# Nanobody interface with a glyoxal oxidase N-terminal domain-containing protein

The target is a glyoxal oxidase N-terminal domain-containing protein from Pentapetalae.

Target sequence: MHMQLLHNNKVVIFDRTDFGSSNLSLPQGKCRYNDEAIKVDCTAHSILYNVATNTYRPLMVQTDVWCSSGAVNSNGTLIQTGGYHDGERKIRLFSPCNDKETCDWTELQQNLTVKRWYSTDHILPDGRIMIMGGRSAYSYEFFPQNSNTNYVFHLPFLKETTDPKEENNLYPFLYLLPDGNVYIFANQRSIVLDYTKIELLESFQ

Starting nanobody, numbered sequentially along the chain: QVQLQESGGGLVQAGGSLRLSCAASGSISSSTGVGWYRQAPGKQREFVAISYRGNDFYAGSVKGRFTISRDNAKNTVYLQMNSLEPEDTAVYYCNVQRGGDSYWGQGTQVTVSA

Predicted starting complex, target first:
Amino acid sequence: MHMQLLHNNKVVIFDRTDFGSSNLSLPQGKCRYNDEAIKVDCTAHSILYNVATNTYRPLMVQTDVWCSSGAVNSNGTLIQTGGYHDGERKIRLFSPCNDKETCDWTELQQNLTVKRWYSTDHILPDGRIMIMGGRSAYSYEFFPQNSNTNYVFHLPFLKETTDPKEENNLYPFLYLLPDGNVYIFANQRSIVLDYTKIELLESFQ
Amino acid sequence: QVQLQESGGGLVQAGGSLRLSCAASGSISSSTGVGWYRQAPGKQREFVAISYRGNDFYAGSVKGRFTISRDNAKNTVYLQMNSLEPEDTAVYYCNVQRGGDSYWGQGTQVTVSA
Repeated sequence: MHMQLLHNNKVVIFDRTDFGSSNLSLPQGKCRYNDEAIKVDCTAHSILYNVATNTYRPLMVQTDVWCSSGAVNSNGTLIQTGGYHDGERKIRLFSPCNDKETCDWTELQQNLTVKRWYSTDHILPDGRIMIMGGRSAYSYEFFPQNSNTNYVFHLPFLKETTDPKEENNLYPFLYLLPDGNVYIFANQRSIVLDYTKIELLESFQ
Repeated sequence: QVQLQESGGGLVQAGGSLRLSCAASGSISSSTGVGWYRQAPGKQREFVAISYRGNDFYAGSVKGRFTISRDNAKNTVYLQMNSLEPEDTAVYYCNVQRGGDSYWGQGTQVTVSA
């Protein structure tokens, strides 16, 4: 289960779709078809919770968000990426609306360059989202994507920190440093990355 | 069901401008995700611009040159394309997302000559 505090006392909550139906119906006429768990799923796997009123409403995740990641941009929009199976390459947007509107998840028609399950997303100073790692994904990429094809940047650190038995480098920790470089921690190791030059500045253990 | 019709494509010299329009047969609101995509010959369809709840996203190749906008009262989405380059030559598609469904237009050709 994932939870993200947004603006205006709103919390978006979302969970995997691959365990079958929930106990919360979607609004009439909304279903997902040919899901991993069931052929037709008309139940909600996401809610928008209003902390101020202690109320909620169902939201529709279109693809499986299991072990996906997200970051909130400067405009308060959640950029949510990756997940499992039908969701493994998806990019999703959510921003809360007032109670008179019926906002929901919007799924982009542009996918991530690679499949990402257990990746980490982080906002950058330039307003882009860095999307790092995932199981068997030894690279990072950005949203919004560039005009050039293939925006995947290989990062050997992610391969080097993979433990075949325990995979202790899933959800790598990202931290934006004051100088604009990115600190990355995975499996008891860390590096500092200058993503503007594709350069390792420092490596720690 | 939403039907979309693009217009405003054509032939233009490099450095020129075009404004694409996308008329929707159904109501669009600030909660409706709208966007533009393009496909050049021999290439994959690529993201150009998306507008979602007052937040606009642009592909790096068009940022600063293209502007997405919408007029919800007219159910119309626009793409203002400035400083056009030959690499912008493609079929441009409008996309609208509504209630978990995705709708596409037929596309409009944009050709930028050197």

All structures and changes in binding described here are computed predictions, not measurements.

## CDR2 and its neighbours in CDR1 and CDR3

The first mutant is R53->G + Q97->E. In CDR2, R53 hydrogen-bonds to the backbone of target S95 and P96, lies against C97 and forms a salt bridge with E101. In CDR3, Q97 rests on target T106 and bonds to the E107 backbone. The mutant is predicted to be about as good a binder as the starting design, which is retained. G53 only grazes the target, while E97 keeps T106 and bonds to target Q109. Either the arginine contributes little, or other changes offset its loss.

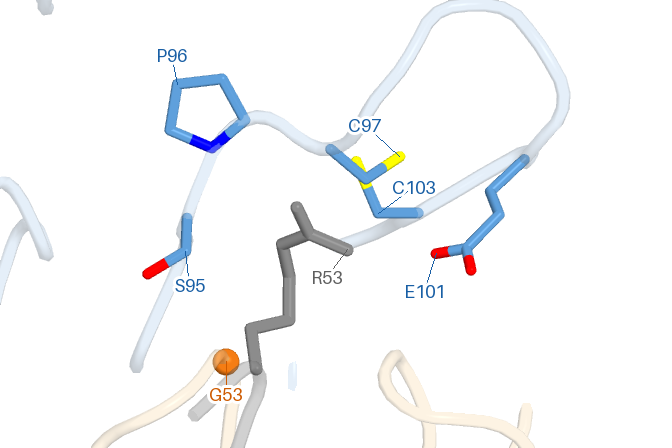
R53->G near target S95, P96 and E101, with the old side chain gray, the new one orange and target residues blue. Here and below, any dashes link polar atoms that lie close in one sampled model; the text goes by what most predictions agree on, which may be fewer bonds.

I50->E + Y52->R alters the nonpolar part of CDR2. I50 touches target L108, and the Y52 ring lies against target T77, L93, F94, S95 and T106. One would expect this mutant to bind far more weakly than the starting design. No reliable complex emerges, plausibly because charged groups are costly to bury against leucine and phenylalanine.

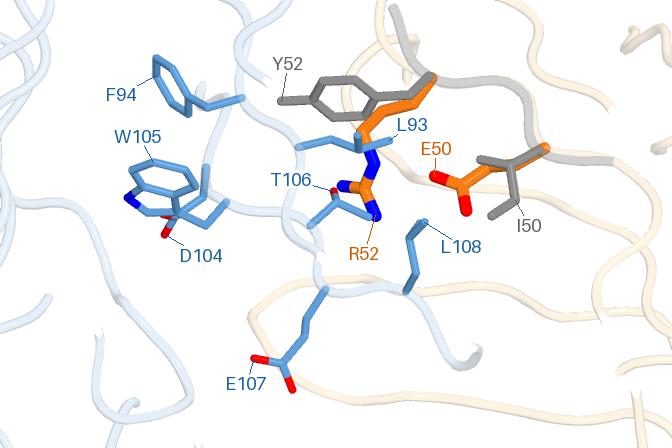
I50->E + Y52->R laid onto the earlier design's pose, near target L93, F94 and L108.

R53->Q + N55->Y replaces the same arginine along with a CDR2 asparagine that hydrogen-bonds to target N75 and T77. Predicted affinity is severely compromised, and the binder finds no dependable placement. Since glycine was tolerated at 53, the likelier cause is a bulky tyrosine crowding the polar site at 55.

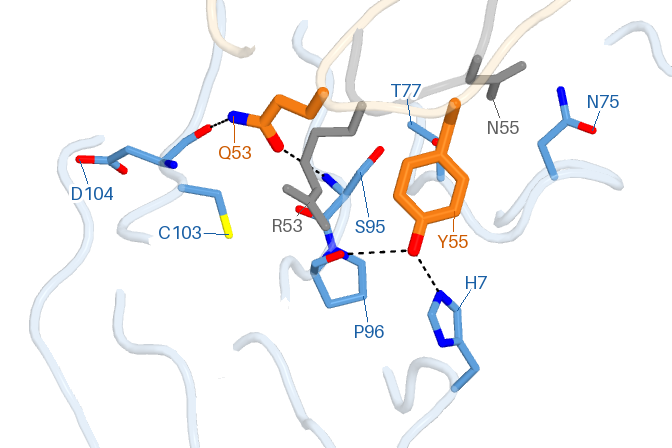
R53->Q + N55->Y near target N75, T77, S95 and P96.

In S31->Q + G54->R, the CDR1 serine originally touches target C103, and the CDR2 glycine has no stable contact. The modelled binder appears to hold the target more tightly and becomes the best design so far. The longer Q31 reaches target E101 with a hydrogen bond, while R54 only brushes N75. Binder F47 also gains target P144, and binder N55 bonds to N73. These added contacts may explain the gain, but neither replacement can be credited alone.

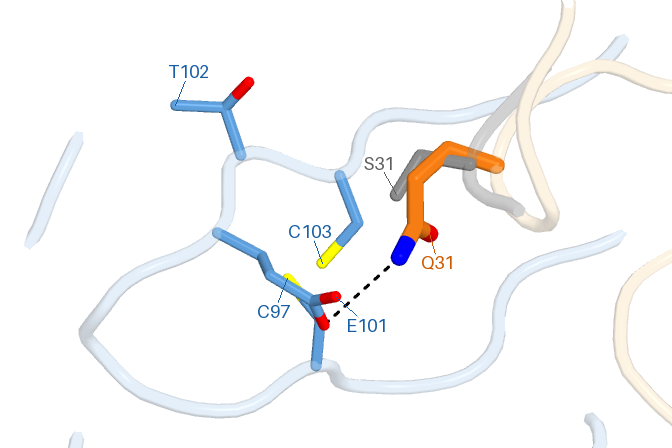
S31->Q near target E101, T102 and C103.

I50->H + Y52->R again replaces the isoleucine on target L108 and the ring beside target L93 and F94. The mutant is predicted to be a much worse binder than the best design so far, with no trustworthy complex. Histidine in place of glutamate does not rescue the pair. The shared R52 is a suspect, although both mutants also lose I50.

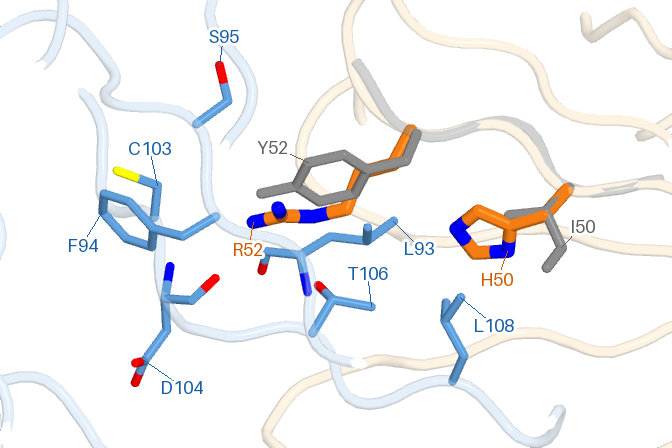
I50->H + Y52->R laid onto the earlier design's pose, near target L93, F94 and L108.

S30->K + Y52->F + N55->S changes a CDR1 serine that now has no stable contact, the tyrosine whose contacts include a bond to the target S95 backbone, and the asparagine bonded to target N73, N75 and T77. One would expect tighter binding, and this becomes the best design so far, carrying Q31 and R54 forward. F52 keeps the ring contacts without the hydrogen bond, S55 still bonds to N73 and T77, and binder K30 makes no lasting contact. Q31 loses its bond to target E101. The contacts do not explain the gain, but they suggest that the ring at 52 matters more than its hydroxyl.

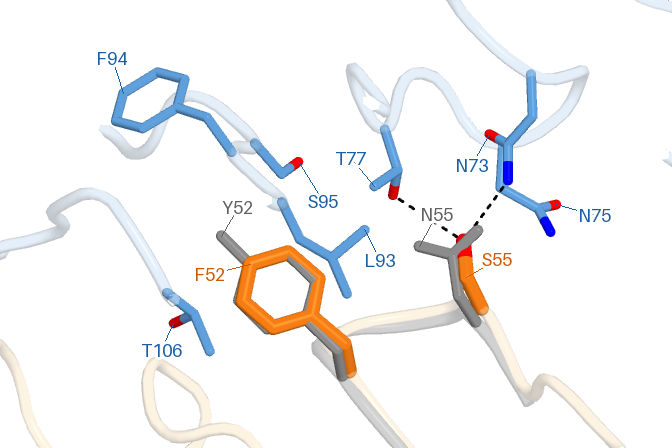
Y52->F + N55->S near target N73, T77, L93 and F94.

## CDR3 and the central CDR2 residues

F52->Y + Q97->K + G99->Q restores that hydroxyl and alters CDR3. Here Q97 lies against target T106 and Q109 and bonds to Q109 and the E107 backbone, while G99 skims target Q62 and W105. Predicted affinity falls sharply. Y52 regains its S95 bond, but K97 keeps only the E107 bond, and Q99 makes just glancing contact. Lysine may be a poor substitute for an amide that both donates and accepts hydrogen bonds.

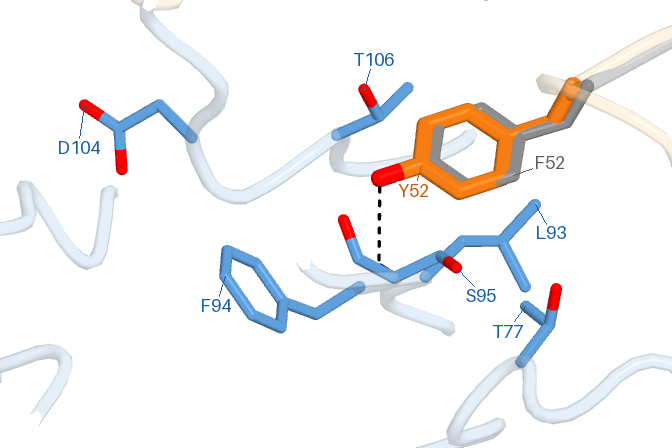
F52->Y near target L93, F94 and S95.

R53->A + G99->Q removes the arginine bonded to the backbone of target S95 and P96 and replaces the same lightly engaged glycine. The modelled binder appears to bind about as tightly as the best design so far, which stays unchanged. A53 only brushes S95, and Q99 rests against the target's K30. As with G53, a small residue seems acceptable here, and Q99 does no evident harm.

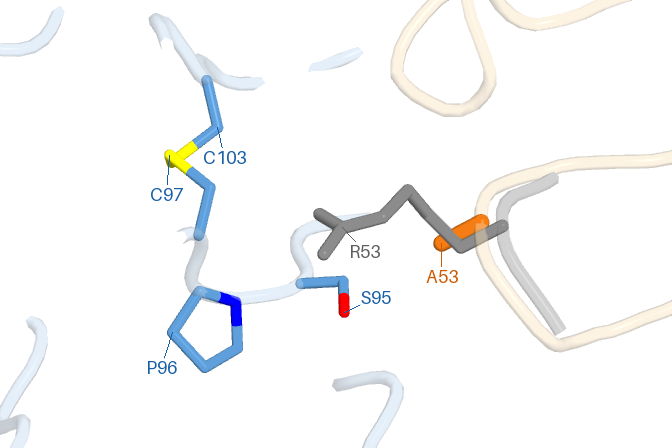
R53->A near target S95, P96 and C97.

F52->Y + Q97->K + G100->S changes the ring beside target L93, the glutamine on target T106 to Q109, and a CDR3 glycine that grazes target Q62. The mutant is predicted to be a worse binder than the best design so far. Y52 again bonds to S95 and the binder's G99 backbone bonds to Q62, but K97 and S100 make only slight contact. The new bonds apparently fail to make up for losing those of Q97.

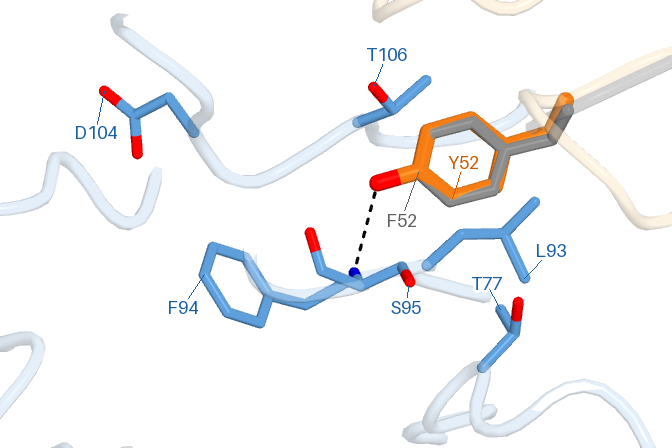
F52->Y near target T77, S95 and T106.

## Position 57 and the surrounding loops

R54->S + F57->H + G99->S replaces an arginine whose backbone bonds to target N75, a CDR2 phenylalanine lying on target I79, L93, F143 and P144, and the glycine near target Q62. One would expect much weaker binding, and no convincing complex forms. A smaller, more polar histidine probably suits that hydrophobic patch poorly, though the other replacements may contribute.

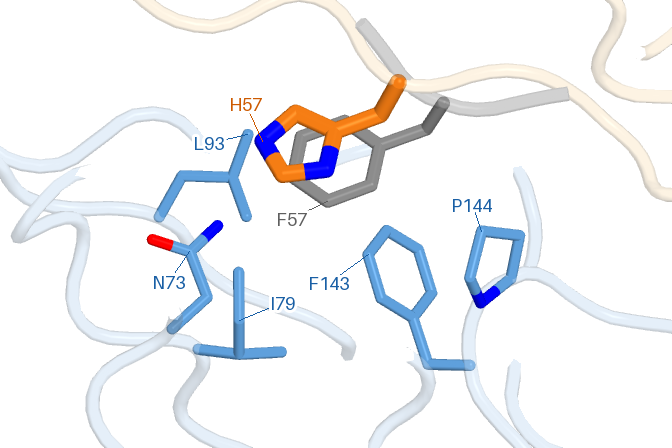
F57->H near target I79, L93, F143 and P144.

F57->R + Y58->A + G100->Y changes the same phenylalanine, its neighbour that skims target P144, and the glycine near target Q62. Predicted affinity is heavily compromised, again without a reliable placement. F57 has the most contact to lose, so putting a charge on its nonpolar patch is the likeliest cause.

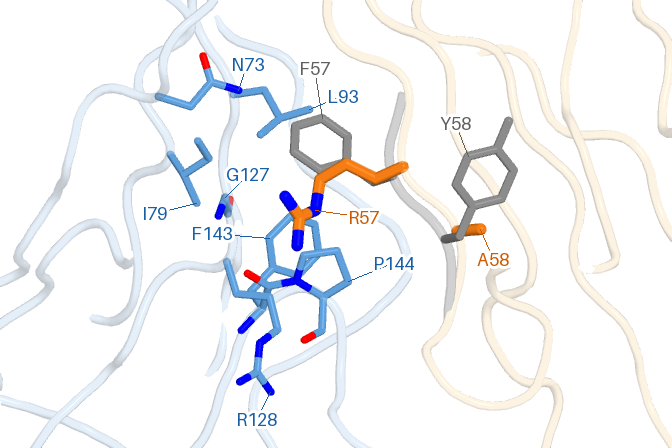
F57->R + Y58->A laid onto the earlier design's pose, near target I79, F143 and P144.

Q97->K + G99->Q replaces the glutamine bonded to target E107 and Q109 and the glycine near target Q62, this time keeping F52. The modelled binder appears to bind less tightly than the best design so far. Both new side chains only graze the target, and a new bond from binder R54 to target H7 does not compensate. Because Q99 was tolerated alongside A53, K97 is the probable liability. The same pair fared worse still with Y52, which argues for phenylalanine there.

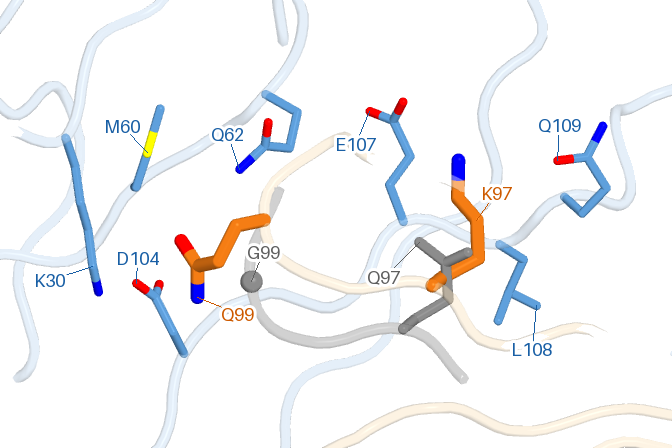
Q97->K + G99->Q near target Q62, E107, L108 and Q109.

## Polar and aromatic contacts of CDR2 and CDR3

S55->Y + Y58->H + S102->W puts rings in place of the serine bonded to target N73 and T77 and the CDR3 serine touching target Q109, and changes the tyrosine near target P144. The mutant is predicted to be a far worse binder than the best design so far, with no dependable complex. Both Y55 mutants behave this way, suggesting limited room at 55, although W102 could also crowd the target.

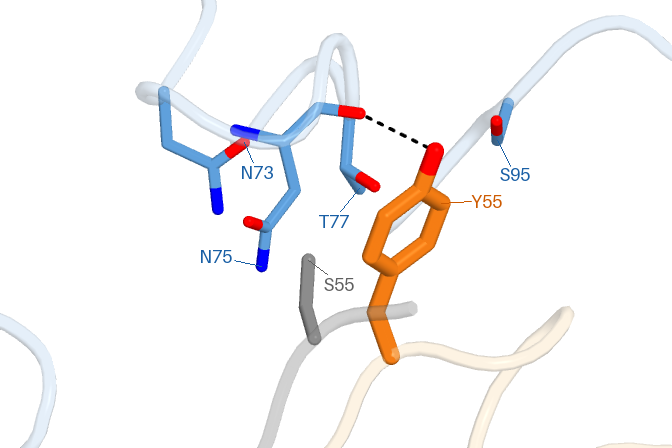
S55->Y near target N73, N75 and T77.

F52->A + Y58->K + S102->G removes the ring beside target L93 and F94, the tyrosine skimming target P144 and the serine on target Q109. One would expect far weaker binding. A52 only brushes L93 and S95, K58 remains marginal, and G102 loses contact. Binder R53 regains its salt bridge to target E101 but leaves S95. The lost aromatic surface at 52 probably dominates.

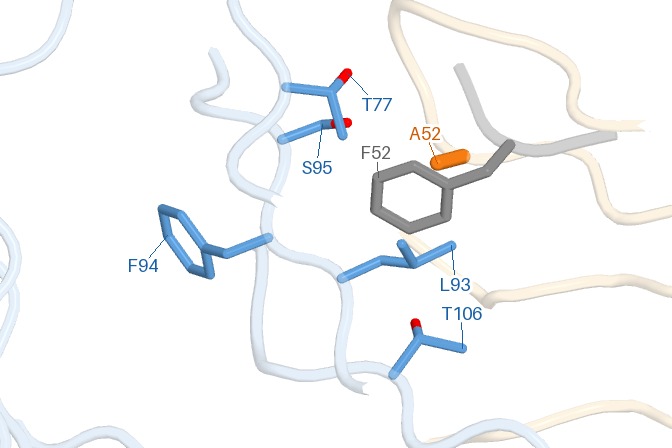
F52->A near target T77, L93, F94 and T106.

F57->Y + Q97->S adds a hydroxyl to the ring on target I79, L93, F143 and P144, and shortens the glutamine along target T106 to Q109. Predicted affinity is reduced. Y57 bonds to N73 but loses I79 and L93, and binder S55 trades its N73 and T77 bonds for one to N75. S97 only grazes T106 and E107. The hydroxyl may disturb the polar site, and serine seems too short at 97, but the effects cannot be separated.

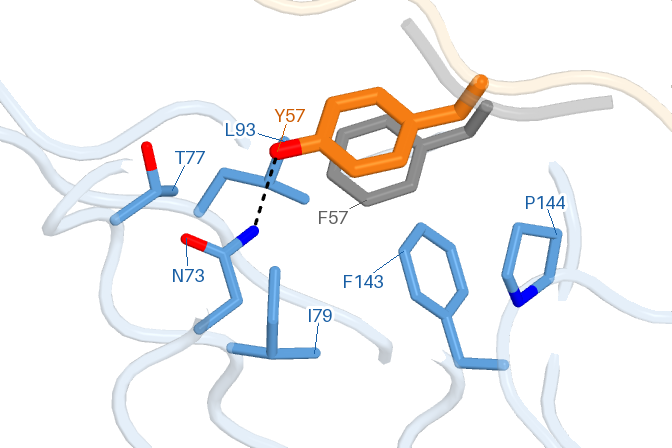
F57->Y near target N73, I79, L93 and F143.

## What the target favors

The best design overall carries S30->K + S31->Q + Y52->F + G54->R + N55->S. It forms a confidently modelled interface and is predicted to bind better than the starting nanobody.

Final sequence: QVQLQESGGGLVQAGGSLRLSCAASGSISKQTGVGWYRQAPGKQREFVAISFRRSDFYAGSVKGRFTISRDNAKNTVYLQMNSLEPEDTAVYYCNVQRGGDSYWGQGTQVTVSA

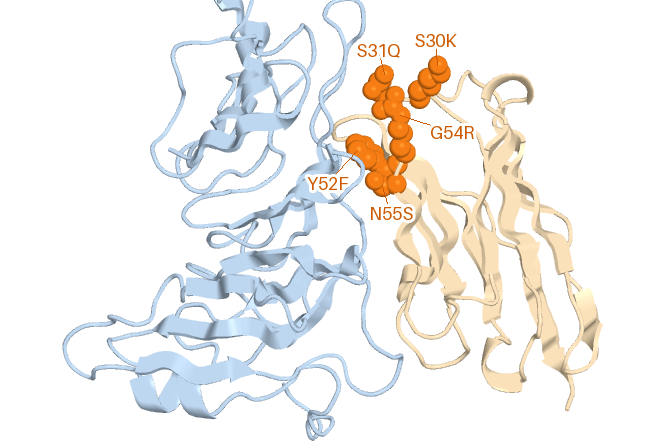
The final complex, with the target pale blue, the binder pale orange and side chains that differ from the start as orange spheres.

The predictions favor a hydrophobic centre in CDR2: F52 against target L93 and F94, F57 on target I79, L93, F143 and P144, and I50 on target L108. Beside it, they favor a small hydrogen-bonding residue at 55 for target N73 and T77. At 97, glutamine suits target T106 to Q109, and glutamate appears tolerated. Framework residues complete the interface, with binder Y37 and W104 on target Q109, F47 on Q110 and P144, and the G60 backbone bonded to Q145.

Binder position 53 seems to accept small residues, and 99 glutamine. K30, Q31 and R54 are worth keeping, though their individual contributions are unknown. The predictions argue against charged or polar replacements at 50, losing the ring at 52, histidine, arginine or tyrosine at 57, tyrosine at 55, and lysine or serine at 97. Each was tried alongside other replacements, so these cautions are inferences.